A minibinder at the helix and strand of a Serratia DUF7668 protein

A glutamate stands out from a helical stretch of the target, a DUF7668 domain-containing protein from Serratia. Small nonpolar side chains surround it, more acidic residues lie farther along, and a neighbouring strand contributes a leucine and a tyrosine. A 63-residue minibinder with three helices was modelled against this site. All structures and binding effects described here were computed, and none was measured.

Target sequence: MREQRVEVLNVAYELIEDFLSHMSNGDYVFLKDKYGVSDAVAVEMRAFLEENVDEINAVILPPPRQIAFNERGGRVPLAAYGEQDENYCWRVECLLWIDGRESEITAYFDLFHENEVFRIEYLYLGS

Starting binder: MLSSKEQRSIVYKNPELRELVRAYIEKYGATADEYREFLRIVAEYADEYGVEAAKEYVEELLS

The two are predicted to dock like this:
């Protein structure tokens, strides 16, 4: 019953990589259209990044694929939490890499699997 | 006096308070600086009087 977890982690990685790429570029039109990031959420996201990321053009990425799903230092860099048995919603926590370095920033998402389609919903950024 | 990190933790770890703050910003708009000031106010209110009081405060602003 863990084939679903492997699929969930791989899908989460791809969606989050896409999300973070557009967040890095300040592409809030795309984030709103594809990921439902409202104007209010975009304001708070921009405010967070301005305060917590030293470079305006920093490249923000998920953890390198080779380490993303493996525990290190008591934490899994990209982790999905869900209840067992036919869970169609997962809480996903993704530690960010900024300019190729591990940061202290985590992005929080919900991942849904509905009608054979996966989608993510952005929750917030935190430390 | 709450740091920016503490302010965000208080507000964003509480889903209902987080959504109320977002609803306020959606309804009235805000620059990043206005958002930071509102976040500070709500977080300090929650720290001093409790999260439920902060929710009521923002709900009143929305009504």

That glutamate is target E44. In the starting model, it met Y12 from the binder's first helix, R22 from the second and Y35 from the third. Each round made one or more replacements in the working design, the best binder up to that point, and was judged against it.

Round 1. R22S was predicted to weaken binding greatly. From helix 2, the binder's arginine had lain against target V41, formed a salt bridge with E44 and hydrogen-bonded to the backbone of L123. With serine, the complex could not be modelled reliably. Serine is short and uncharged, so it probably could not link the target's helix and strand as arginine had. The starting binder remained the working design.

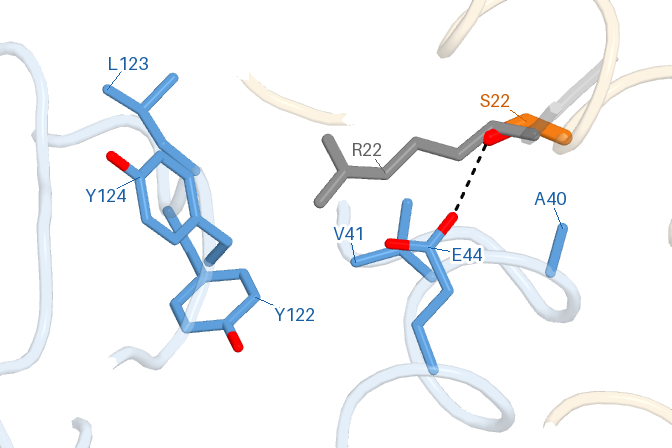
R22S beside target V41, E44 and L123, with the old side chain in gray, the new one in orange and target residues in blue. In every panel, a dashed line is a polar contact in that particular model; the text follows the consensus of the predictions, so the two can differ.

Round 2. With S4Y/E26W/R36D, the modelled interface deteriorated severely. Binder S4 had hydrogen-bonded to target E51, and E26 to the backbone of A40. Binder R36 had formed a salt bridge with target E50 while touching A47 and hydrogen-bonding to its backbone. The variant had no dependable placement and was dropped. Aspartate near E50 might have been repelled, or the large rings might have fitted poorly, but the three effects could not be separated.

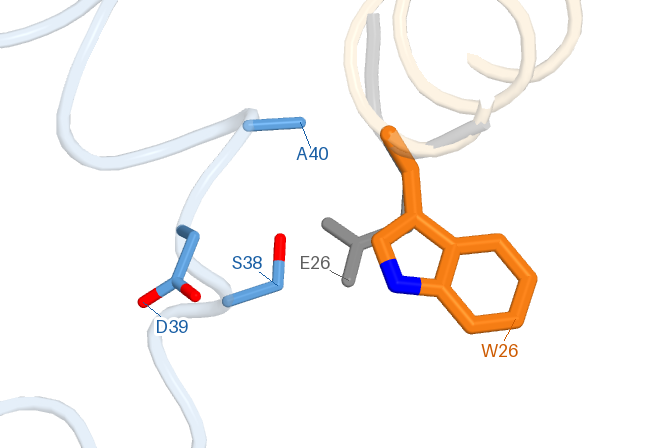
E26W near target S38, D39 and A40, with the variant overlaid on the earlier design's pose.

Round 3. The predicted effect of Y12M/R22V/A30D was strongly negative. Binder Y12 had rested against target E44 and Y124 and hydrogen-bonded to E44, while A30, in a loop, had only grazed V43. No trustworthy complex emerged. Neither methionine nor valine could reproduce the polar bonds to E44, a plausible cause, though no single replacement could be blamed. All three were discarded.

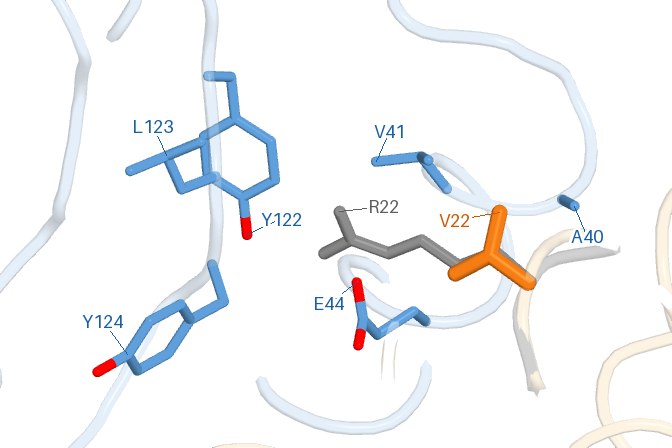
R22V with target V41, E44 and L123.

Round 4. A32V improved the modelled interface. This position in binder helix 3 touched target A47 both before and after the replacement. Valine added nonpolar bulk opposite a very small side chain and may have filled the space more snugly, even without reaching a new partner. A32V entered the working design.

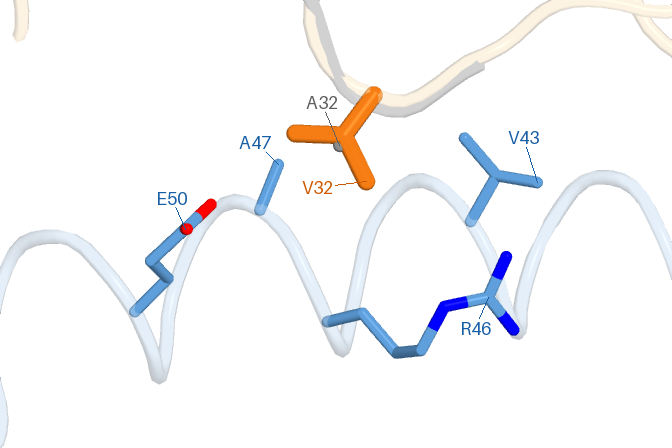
A32V facing target V43, R46, A47 and E50.

Round 5. R8D was predicted to weaken binding. In binder helix 1, arginine had leaned against target F48 and formed a salt bridge with E51. Aspartate scarcely reached F48 and lost the bridge. This corner appeared to suit a long, positive side chain, whose stem can cover a ring while its tip meets an acid. R8 was retained.

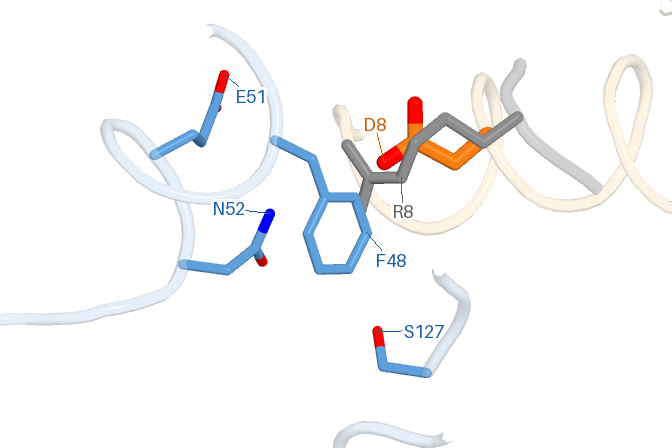
R8D near target F48 and E51.

Round 6. Y35E had a large negative predicted effect. The tyrosine in binder helix 3 had covered target V43, E44 and A47, and without it the binder's position became uncertain. Glutamate removed a broad ring from a partly nonpolar patch and would have brought negative charge close to E44. Either change could have contributed, and the working design kept Y35.

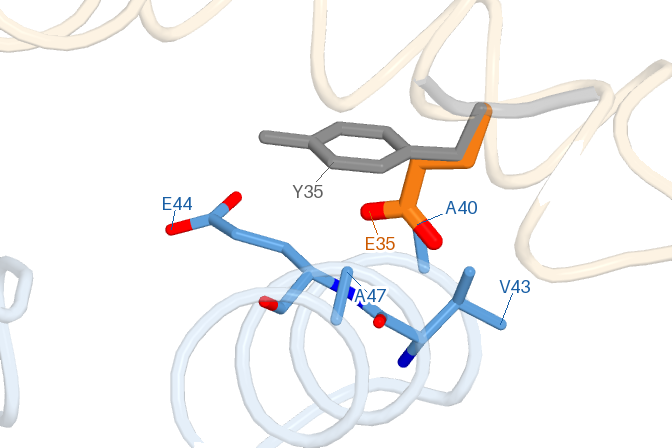
Y35E with target V43, E44 and A47, the variant superimposed on the earlier design's pose.

Round 7. After E26K, the modelled interface deteriorated. The glutamate in binder helix 2 had sat near the like-charged target D39, but it had also hydrogen-bonded to the backbone of A40. Lysine only brushed A40 and formed no salt bridge with D39. Elsewhere, binder K5 gained contact with target S127, and R22 with E44. The backbone bond may have been worth more than relief from repulsion, so a nearby like charge was not enough reason to reverse this one. E26 stayed.

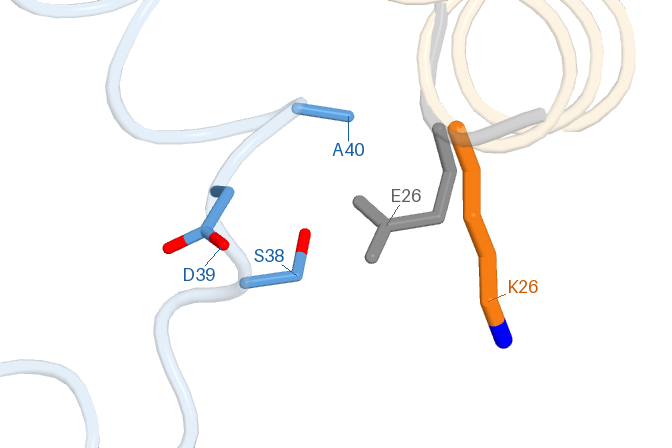
E26K beside target S38, D39 and A40.

Round 8. For R22Q, the prediction was much weaker binding. The binder's glutamine touched target A40 and E44 and hydrogen-bonded to E44, but arginine's salt bridge, V41 contact and bond to the L123 backbone were gone. A neutral bond to E44 apparently could not substitute for arginine's charge and reach. The replacement was rejected.

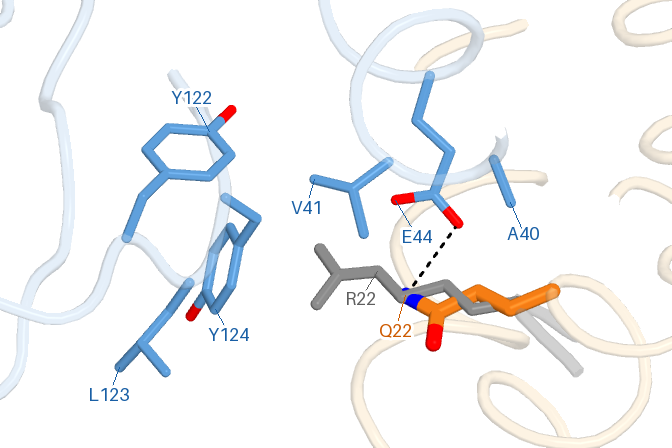
R22Q among target A40, V41, E44 and L123.

Round 9. I25S had a negative predicted effect. Isoleucine in binder helix 2 had fitted against target A40, whereas serine made only glancing contact. An alanine offers little surface of its own, so the binder probably needed to supply the nonpolar bulk here. I25 was kept.

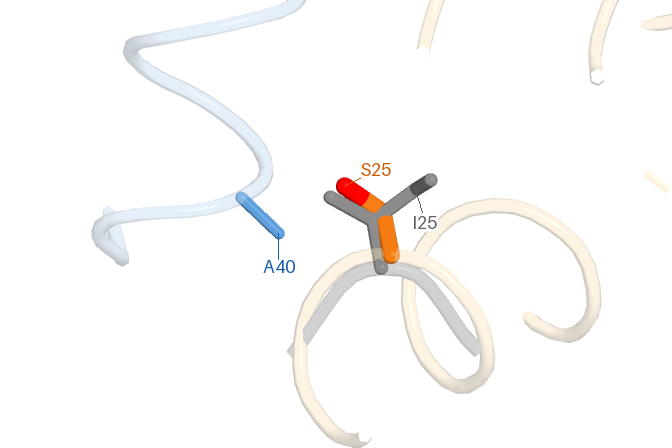
I25S opposite target A40.

Round 10. R8T/R18M/I25G caused the modelled interface to deteriorate sharply. Binder R8 had engaged target F48 and E51, R18 had lain against Y124, and I25 had covered A40. The variant could not be placed with confidence and was set aside. The result agreed with the earlier losses at positions 8 and 25, and glycine may also have loosened helix 2, but each replacement's share remained unknown.

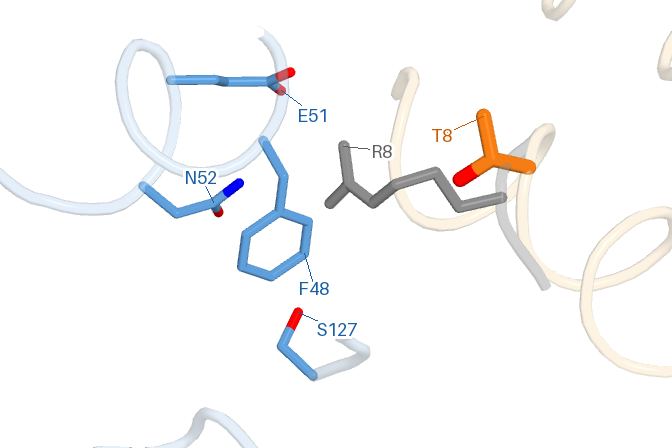
R8T near target F48 and E51, with the variant laid over the earlier design's pose.

Round 11. The predicted effect of Y35F was essentially neutral. The binder's phenylalanine covered target V43, E44 and A47 just as tyrosine had, although binder Y12 lost its hydrogen bond to E44. This suggested that the ring did the work at position 35 and that the hydroxyl was dispensable. With no clear gain, the working design kept tyrosine.

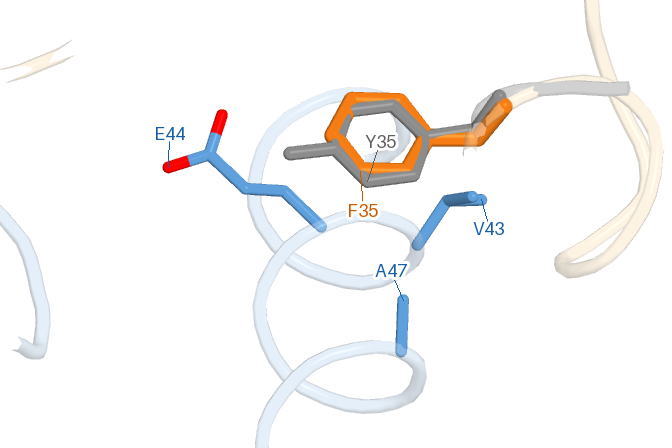
Y35F against target V43, E44 and A47.

Round 12. R22T was predicted to weaken binding. Threonine hydrogen-bonded to target E44 but lost the salt bridge and the links to V41 and L123. Binder E26 also lost its bond to the A40 backbone and its proximity to D39. Again, a neutral side chain seemed unable to do arginine's job, though the contacts did not explain why threonine cost less than serine or glutamine. R22 remained.

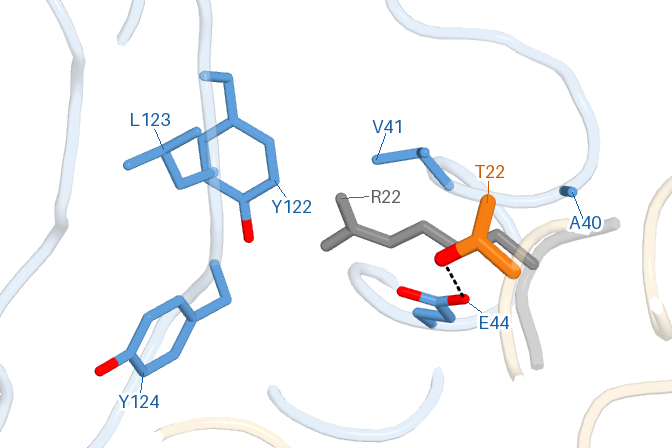
R22T beside target V41, E44 and L123.

Round 13. With R18K, the predicted effect was negative. The arginine in binder helix 2 had rested against target Y124, while lysine made only faint contact with L123. Binder R22 gained contact with E44, but this did not compensate. Since the charge was preserved, shape probably mattered: arginine's flat guanidinium group can lie against an aromatic ring in a way that lysine's tip cannot. The working design was unchanged.

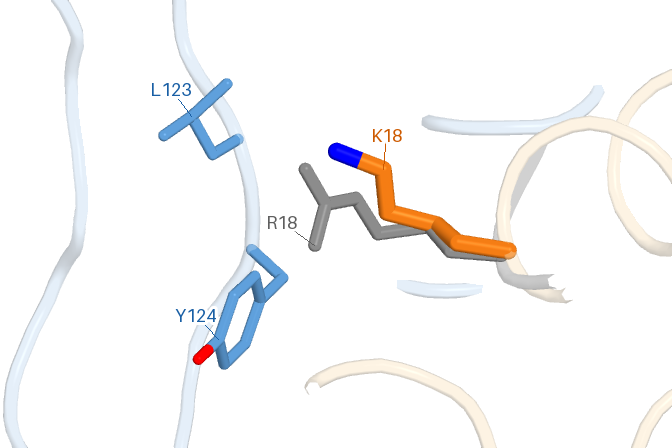
R18K near target L123 and Y124.

Round 14. Under R22E, the modelled interface deteriorated drastically, and no reliable arrangement of the two proteins was found. The replacement put an acid where the binder's arginine had paired with target E44, probably turning attraction into repulsion. A glutamate side chain also could not donate the hydrogen bond to the L123 backbone. It was not adopted.

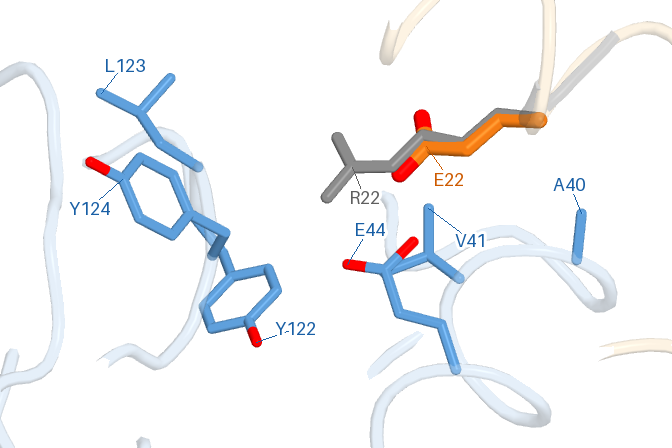
R22E with target V41, E44 and L123, the variant placed on the earlier design's pose.

Round 15. Y35N was predicted to weaken binding substantially. Asparagine kept contact with target V43 but no longer covered E44 or A47. Binder Y12 lost its hydrogen bond to E44, and R36 stopped resting against A47, although K5 gained contact with S127. Together with the glutamate and phenylalanine results, this pointed to a need for a broad ring at position 35. Y35 stayed in place.

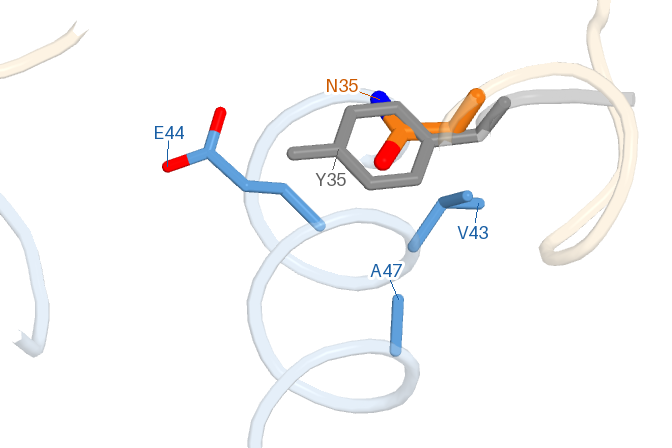
Y35N facing target V43, E44 and A47.

Round 16. K13P/R36K/S63A had a positive predicted effect. Binder position 13, in a loop, barely reached target Y124 as either lysine or proline, and position 63 made no lasting contact in either form. K36 still touched target A47 but lacked arginine's backbone hydrogen bond and its salt bridge with E50. The contacts therefore did not explain the gain. Proline may have stiffened the loop, but no replacement was tested alone. All three joined the working design.

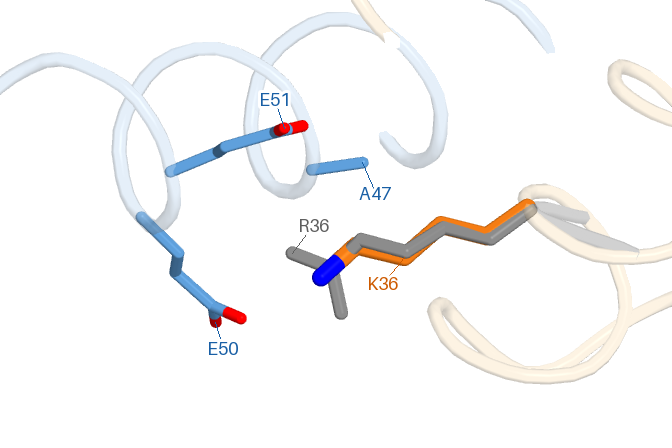
R36K near target A47, E50 and E51.

Round 17. A30L was predicted to strengthen binding. Like alanine before it, leucine in this binder loop only skimmed target V43. The change appeared elsewhere, as binder I25 gained contact with target E44. The larger side chain may thus have acted indirectly, by settling its neighbours against the target. A30L was carried forward.

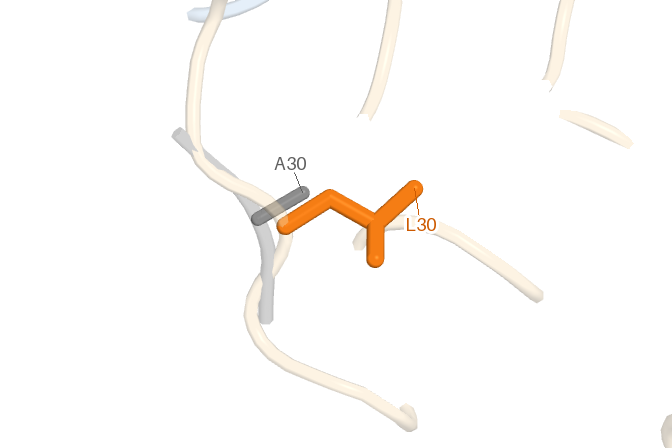
A30L, with no target residue close enough to be drawn.

The best design overall carried K13P/A30L/A32V/R36K/S63A. Its interface was modelled with confidence, and it was predicted to bind much more strongly than the starting binder.

Final binder: MLSSKEQRSIVYPNPELRELVRAYIEKYGLTVDEYKEFLRIVAEYADEYGVEAAKEYVEELLA

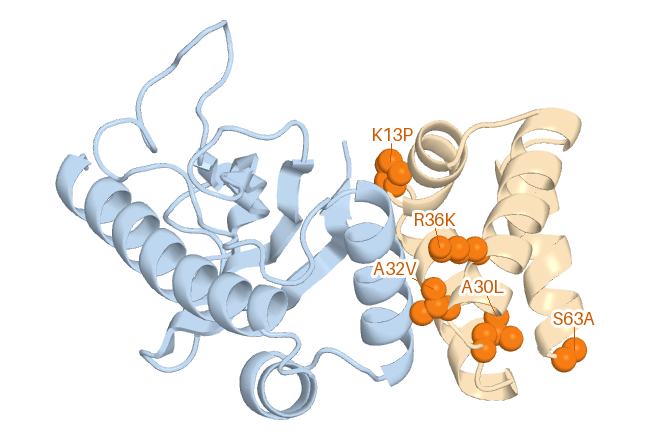
The whole final complex, with the target in pale blue, the binder in pale orange and the side chains that differ from the start as orange spheres.

The predictions favored a binder that surrounded target E44 and covered the nonpolar surface beside it. Arginine at binder position 22 combined a salt bridge to E44 with contact to V41 and a bond to the L123 backbone, and no substitute tried matched it. Position 35 needed an aromatic ring over V43, E44 and A47, with tyrosine and phenylalanine about equal. Arginine was also preferred at position 8, against F48 and E51, and at position 18, against Y124. Y12 touched both E44 and Y124, although it was never replaced on its own.

Around this core, the models favored nonpolar bulk: isoleucine at binder position 25 over target A40, V43 and E44, valine at 32 against A47, and leucine in the loop at 30. The salt bridge to target E50 appeared expendable, at least alongside the other replacements of round 16. The predictions argued against acids at binder positions 8, 22 and 35, small polar side chains at 22, 25 and 35, and lysine at 18 or 26.